# Recognition of FabZ by a minibinder

The starting design is a 75-residue minibinder modelled against 3-hydroxyacyl-[acyl-carrier-protein] dehydratase FabZ, an enzyme of bacterial fatty acid synthesis.

Target sequence: MLTNLDIRRIIPHRYPFLLVDRIIELEPGKRAVGIKNVTANEPFFQGHFPDYPIMPGVLIVEALAQTAGIAANAEAAQTDGQNGEAKLGVFAGIDGMKFKKQVMPGDVLRLEAEILSSKMGIVKAKVRAAVDDKTAAEGEIRFAMTTVKKQA

Starting binder sequence: SILELVIISDEEVEKRGGYTLYKARAREVNSGVIYLMYYIADPKDDDKIVAVLLVDDFSDQALDLARQLLRYIAQ

The predicted pose of the binder on its target:
Amino acid sequence: MLTNLDIRRIIPHRYPFLLVDRIIELEPGKRAVGIKNVTANEPFFQGHFPDYPIMPGVLIVEALAQTAGIAANAEAAQTDGQNGEAKLGVFAGIDGMKFKKQVMPGDVLRLEAEILSSKMGIVKAKVRAAVDDKTAAEGEIRFAMTTVKKQA
Amino acid sequence: SILELVIISDEEVEKRGGYTLYKARAREVNSGVIYLMYYIADPKDDDKIVAVLLVDDFSDQALDLARQLLRYIAQ
Repeated sequence: MLTNLDIRRIIPHRYPFLLVDRIIELEPGKRAVGIKNVTANEPFFQGHFPDYPIMPGVLIVEALAQTAGIAANAEAAQTDGQNGEAKLGVFAGIDGMKFKKQVMPGDVLRLEAEILSSKMGIVKAKVRAAVDDKTAAEGEIRFAMTTVKKQA
Repeated sequence: SILELVIISDEEVEKRGGYTLYKARAREVNSGVIYLMYYIADPKDDDKIVAVLLVDDFSDQALDLARQLLRYIAQ
């Protein structure tokens, strides 16, 4: 069981991009189950959509990637978030991602990630996001902690 | 470990709220592997990248997710 404070020691994400509220199951290097409470005042509901609040699918994928990142890095030393150029690449090896159910205010996302491989900075994971045991999104993702620079 | 990516080509896809969404190819410094991506540049500094979405290809789904990310960032 990891609190949100514990999560900050494993991955560099911070407010407002840190989406995982807590970890409820963890097998370091293998799998994790996280929780995200989706509340009425989430900032992404302002524009998506003013008259019909739906969590953007890309943010569901991001939350799944963060959960997978926690699983992949749980045994690693604490990360230092001092590298401001470090961008979380949501690497949605996303051909297999299916979005089956809208996620709305009041929902609690169960974020399931199973690590399939982790090499050369790339994590590949089988993932599923669920509300009340019904799948909202599932598939396979690849993601990486990245820095990105333009060529001079 | 961290991927260190240098953008080798890009093209503008869309602007929203001053933010610019780019479609890009980048080389990883250590391996030389080419990665495909969308990225979003800061309106005040086009060289400042605020978000990256790595993709397997430039599919319609990948583009849709990139546009959702742009909408979120540009709130």

All structures and outcomes here are computed predictions, not measurements, and real binding may differ.

The binder's first strand pairs, backbone to backbone, with target Met145 to Lys149, while its fourth strand forms backbone hydrogen bonds with target Val90 and Ala92. Its helix lies across a largely hydrophobic surface that includes target Phe17, Phe44, Val58, Leu59 and Ile94. Two of its loops form salt bridges with target Arg142 and Lys150.

Each trial changes the binder and is compared with the running best from which it is made, initially the starting design.

## The helix face

Trial 1 makes the change Y72F, and predicted affinity is about the same. On the binder's helix, either ring rests against target Phe17, Phe44 and Leu59, so the tyrosine hydroxyl seems to add little in this setting. The starting design remains the running best.

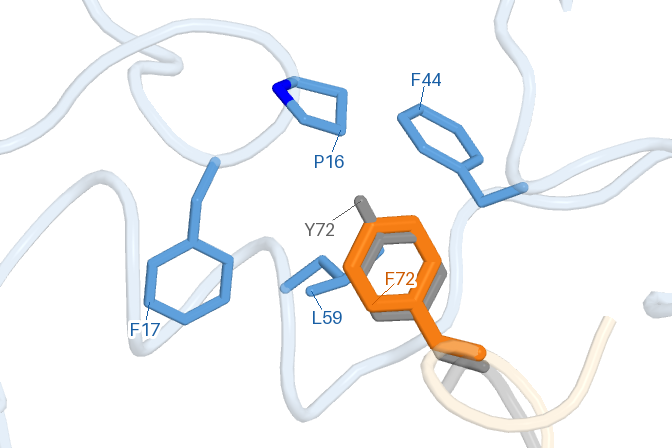
Y72F beside target Pro16, Phe17, Phe44 and Leu59, with the old side chain in gray, the new one in orange and target residues in blue. Here and below, any dashes link polar atoms that lie close in one sampled model; a bond that most other predictions lack is treated as absent in the text.

Trial 2, L65M, ranks far better and becomes the running best. Leu65 of the helix touches target Val58, Ile94 and Phe99, whereas methionine keeps only Ile94. Elsewhere, binder Val52, Asp56 and Gln61 also give up contacts. A flexible, unbranched side chain may let the helix settle more comfortably, but the contacts alone do not explain the gain.

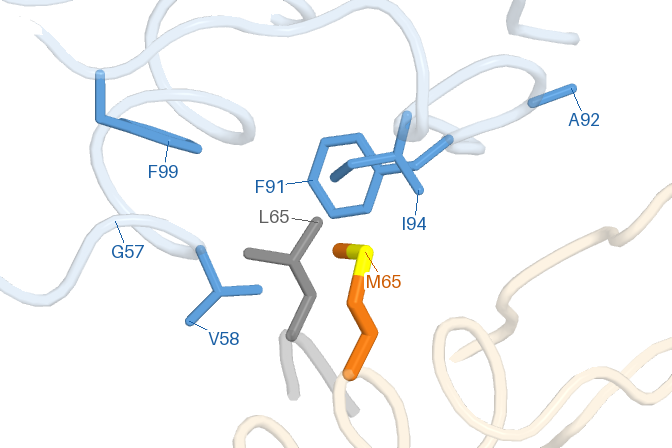
L65M among target Val58, Phe91, Ala92, Ile94 and Phe99.

## The sheet and its pairing edge

Trial 3 combines L5I and V33A, and predicted affinity is far lower. In the binder's first strand, Leu5 lies against target Thr146 and Val148 and makes backbone hydrogen bonds with Thr147 and Lys149. With isoleucine the pose shifts: the residue meets target Phe91 and Val148 but loses Thr146 and the bond to Thr147, and binder Leu3 loses its bond to target Met145. Binder position 33, in the third strand, has no steady target contact in either form. Branching next to the backbone may disturb the pairing, although the two changes are not separated.

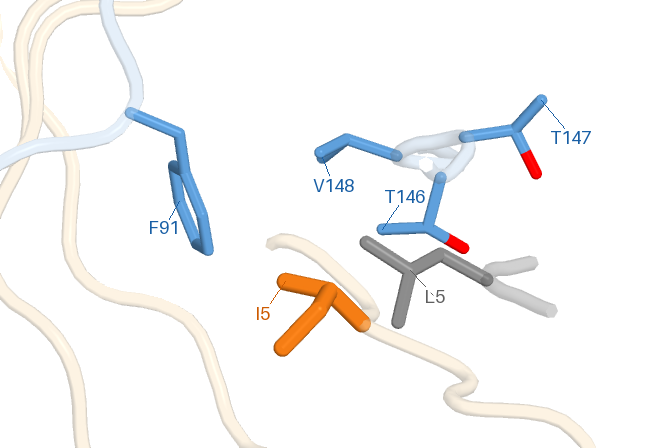
L5I with target Phe91, Thr146, Thr147 and Val148.

With Y22D and V33N, trial 4 ranks worse. These positions, in the binder's second and third strands, make no lasting contact with the target before or after. Among other rearrangements, the salt bridge from binder Asp46 to target Lys150 disappears. Aspartate and asparagine are generally poor strand formers, so the cost may come indirectly through the binder's own sheet, from either change or both.

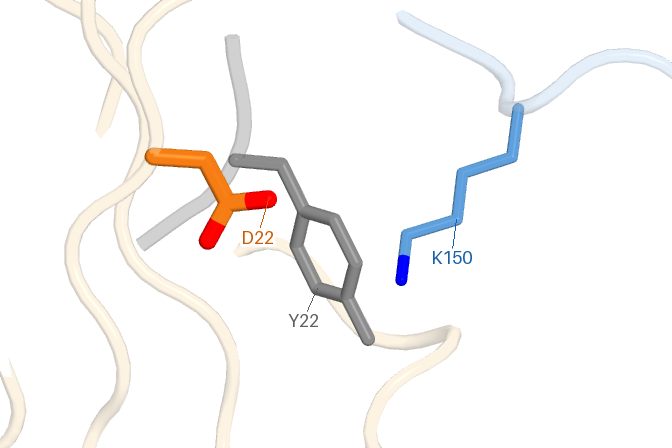
Y22D shown with target Lys150.

Trial 5 pairs L5K with D56I and ranks far worse. In the running best, binder Leu5 covers target Thr146 and Val148, and Asp56, in the loop after the fourth strand, forms a salt bridge with target Arg142. The variant cannot be placed reliably on the target, so its contacts are unknown. Putting a charge at a nonpolar contact and removing a charge partner are both plausible causes.

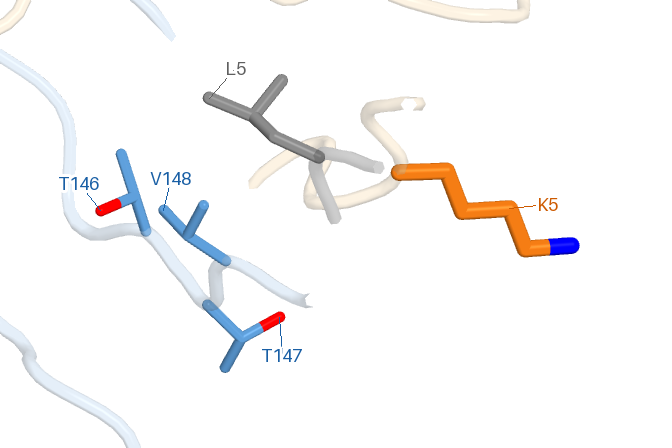
L5K laid onto the earlier design's pose, beside target Thr146, Thr147 and Val148.

In trial 6, L5Q alone gives far lower predicted affinity. Again no dependable binding arrangement emerges, and this time replacing binder Leu5 is enough. A polar amide is probably a poor substitute for leucine against target Val148 and the methyl group of Thr146.

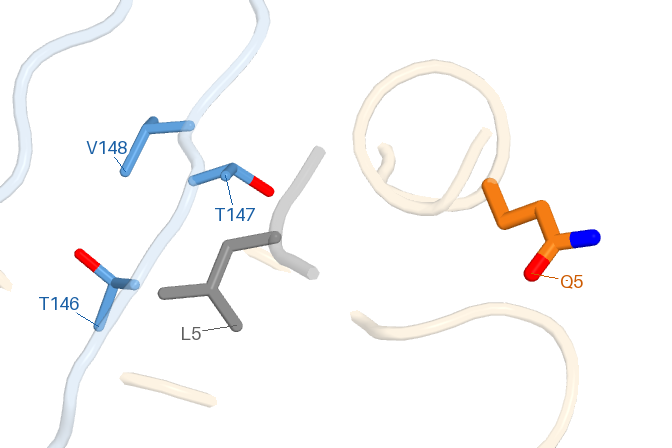
L5Q superimposed on the earlier design's pose, with target Thr146, Thr147 and Val148.

## The helix beside target Phe17

Trial 7 introduces I73F, and predicted affinity is higher. Near the end of the binder's helix, both side chains touch target Phe17. With phenylalanine present, binder Leu69 and Tyr72 also reach that ring, and Leu69 gains contact with target Val58. The larger aromatic group appears to draw a hydrophobic cluster together. I73F joins L65M in the running best.

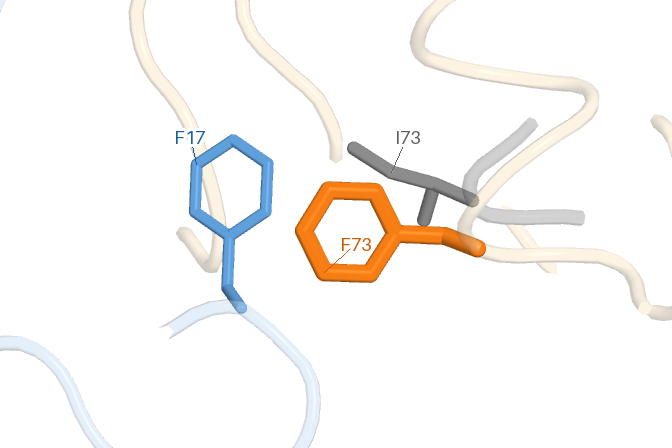
I73F next to target Phe17.

## The first strand and the loops

Trial 8, I2E, ranks far worse. Binder Ile2, just ahead of the first strand, lies against target Met145 and Thr146. Glutamate keeps Met145 and loses Thr146, while adding a salt bridge to target Lys87 and a hydrogen bond to Thr147. These polar interactions may fail to repay the lost nonpolar packing and the cost of drawing a carboxylate out of water.

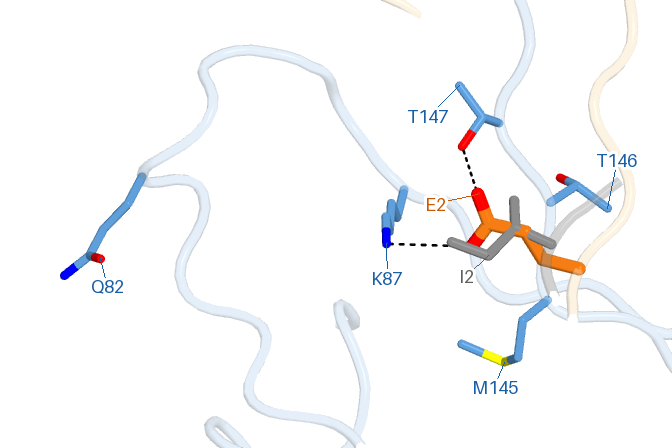
I2E with target Gln82, Lys87, Met145, Thr146 and Thr147.

For L5F, in trial 9, predicted affinity is far lower. Phenylalanine retains leucine's contacts with target Thr146 and Val148 and its backbone bonds. Nearby, however, binder Leu3 trades target Thr146 for Gly121 and Ile122, and binder Val52 loses target Lys87 and Gly89. The ring may fit only by displacing its neighbours. Together, the variants at position 5 suggest that leucine's size and shape matter as well as its hydrophobicity.

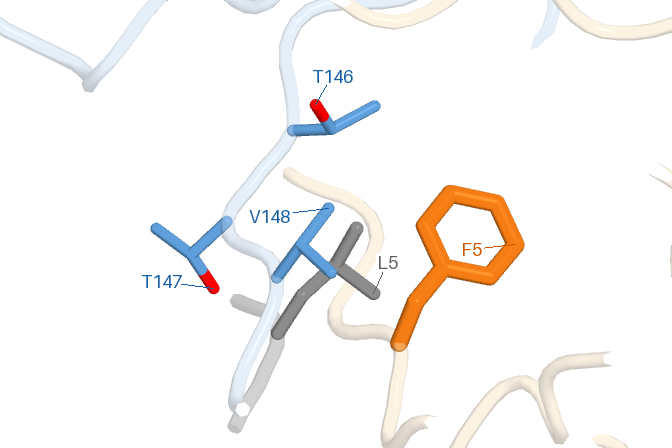
L5F against target Thr146, Thr147 and Val148.

Trial 10 makes the change D56G and ranks far worse. The binder loop loses its salt bridge with target Arg142, and glycine only grazes target Ala92 and Asp95. Binder Leu54 also exchanges its backbone bond with target Ala92 for one with Phe91. The missing charge pair and a more flexible loop could both contribute.

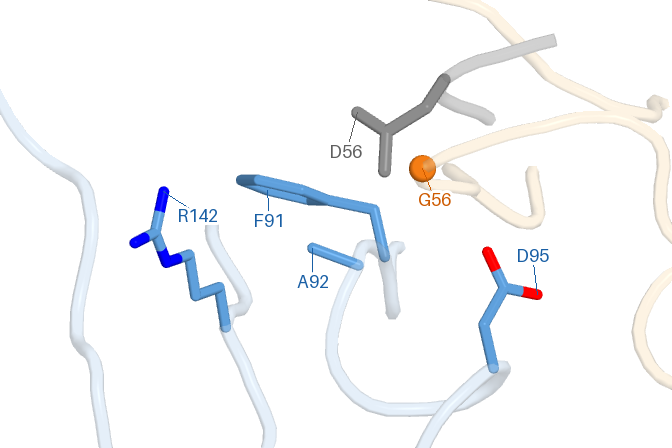
D56G with target Phe91, Ala92, Asp95 and Arg142.

In trial 11, D47N and I49V leave predicted affinity essentially unchanged. Both lie in the loop before the binder's fourth strand. Asparagine reduces Asp47's salt bridge with target Lys150 to a marginal contact, while valine touches target Val148 as isoleucine does. This bridge may be dispensable because binder Asp46 also pairs with that lysine. Neither change is kept.

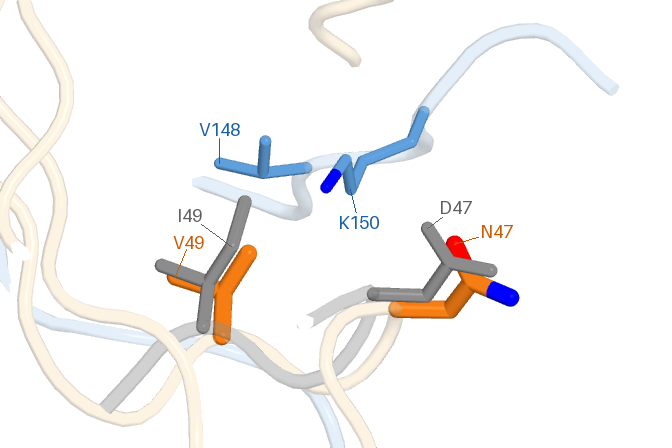
I49V and D47N beside target Val148 and Lys150.

Trial 12, with I49L and Q61S, ranks about level with the running best. Binder Leu49 preserves the contact with target Val148 and makes a backbone hydrogen bond to Lys87. On the helix, Gln61 merely brushes target Gly93, Ile94 and Asp95, and serine has no steady contact. Little seems to be gained or lost, and the running best stays as it is.

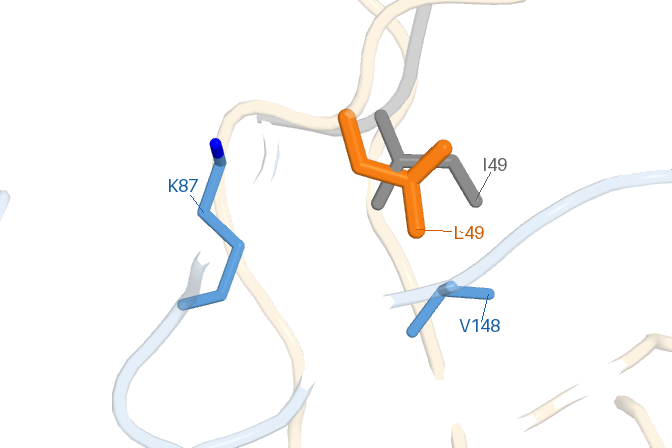
I49L with target Lys87 and Val148.

## The helix centre and the amino terminus

Trial 13 brings together S1L and L69F and ranks better, so both are carried forward. Binder Ser1 makes only glancing contacts, whereas leucine rests on target Met120 and Gly121. On the helix, Leu69 touches target Phe17 and Val58, and phenylalanine extends that reach to Leu59, Glu62 and Val90. Binder Tyr72 and Phe73 gain target Pro43 and Pro16, respectively. The ring plausibly fills this mostly hydrophobic site more completely, but this trial cannot divide the credit.

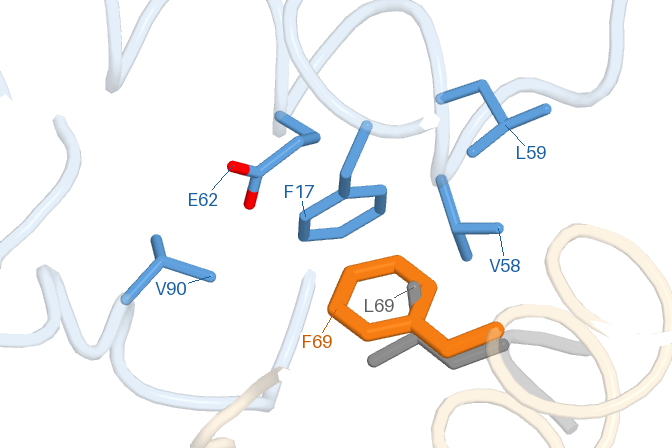
L69F among target Phe17, Val58, Leu59, Glu62 and Val90.

With L1N, trial 14 shows about the same predicted affinity. Asparagine gives up leucine's packing against target Met120 and Gly121 and only skims Gly121 and Met145. This tolerance at the binder's terminus suggests that Phe69 supplies most of the preceding gain. The running best retains Leu1.

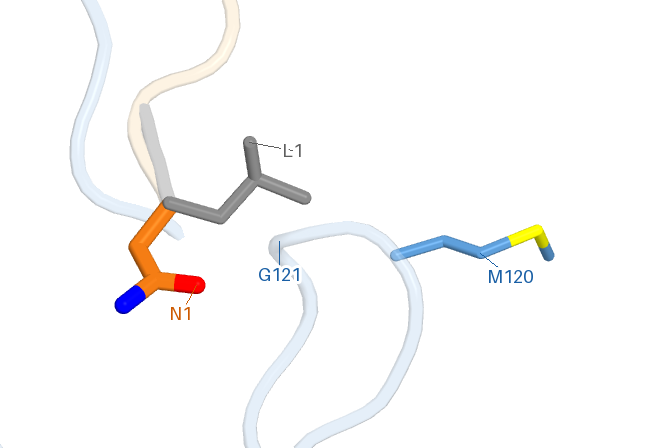
L1N near target Met120 and Gly121.

## The strands around target Thr146 and Val148

Trial 15 combines L3Y and D47H, and predicted affinity is far lower. In the running best, Leu3 of the first strand sits against target Ala144 and Thr146, with backbone bonds to Met145 and Thr147, and binder Asp47 pairs with target Lys150. The variant's placement is too uncertain to assign contacts. Since losing the Asp47 charge is tolerated in trial 11, the bulky tyrosine is the likelier cause, though histidine cannot be excluded.

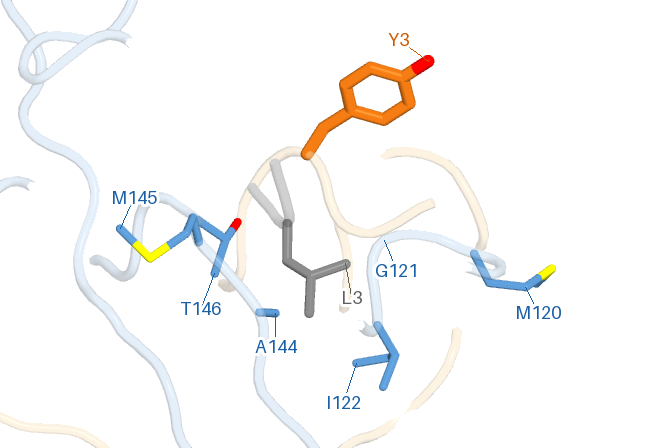
L3Y laid onto the earlier design's pose, with target Ile122, Ala144, Met145 and Thr146.

Trial 16, I7Q with V52D, ranks worse. In the binder's first strand, Gln7 keeps the backbone bond to target Lys149 and the contact with Lys150, but loses isoleucine's contact with Val148. In the fourth strand, Asp52 replaces valine's packing against target Lys87 and Gly89 with a hydrogen bond to Thr146. Both changes put polar groups where nonpolar ones fit, and either could account for the decline.

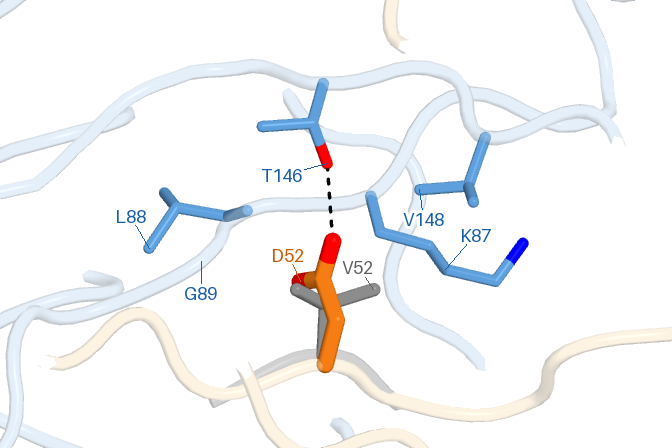
V52D with target Lys87, Leu88, Gly89, Thr146 and Val148.

## The helix beside target Pro43 and Phe44

In trial 17, Y72W lowers predicted affinity. In the running best, binder Tyr72 contacts target Pro16, Phe17, Leu19, Pro43, Phe44 and Leu59 and forms a hydrogen bond with the Pro16 backbone. Tryptophan loses that bond along with Leu19 and Pro43, and binder Phe73 loses target Pro16. Given the neutral result for phenylalanine in the starting design, the bulk of the indole may matter more than the missing hydroxyl, although the surroundings differ between the two trials.

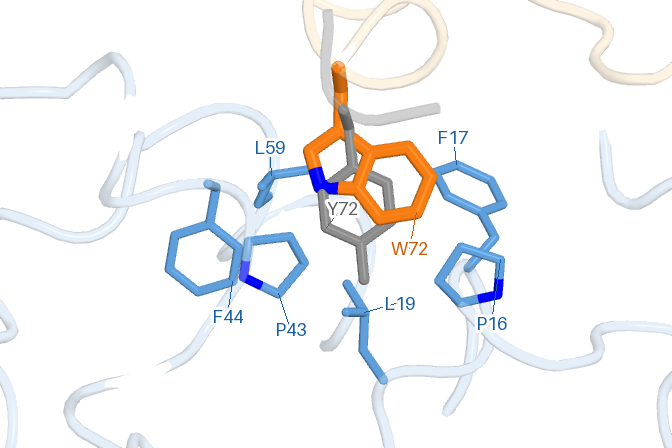
Y72W among target Pro16, Phe17, Leu19, Pro43, Phe44 and Leu59.

## The whole interface

The best design overall comes from trial 13. It carries S1L, L65M, L69F and I73F and ranks far better than the starting design, with a confidently predicted interface in which binder Met65 now rests against target Val58 and Ala92.

Final binder sequence: LILELVIISDEEVEKRGGYTLYKARAREVNSGVIYLMYYIADPKDDDKIVAVLLVDDFSDQALDMARQFLRYFAQ

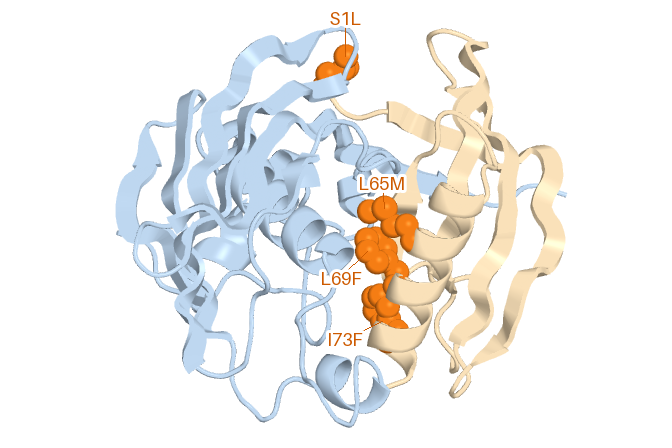
The final complex, with the target in pale blue, the binder in pale orange and side chains that differ from the start as orange spheres.

The predictions favor a binder whose helix presents methionine at position 65 and aromatic rings around target Phe17: phenylalanine at 73, probably phenylalanine at 69, and tyrosine at 72, where phenylalanine may also serve but tryptophan ranks worse.

Along target Ala144 to Lys150, they favor intact strand pairing supported by aliphatic binder side chains. The evidence is clearest for Ile2 and Leu5, and rests on combined changes for Leu3, Ile7 and Val52. They also favor aspartate at binder position 56, opposite target Arg142. Binder positions 1, 47, 49 and 61 allow some variation.

The changes to avoid, by these predictions, are polar or charged groups at the sheet's nonpolar contacts, aromatic bulk in the first strand, loss of the Asp56 salt bridge and, more tentatively, poor strand formers even where the sheet does not touch the target.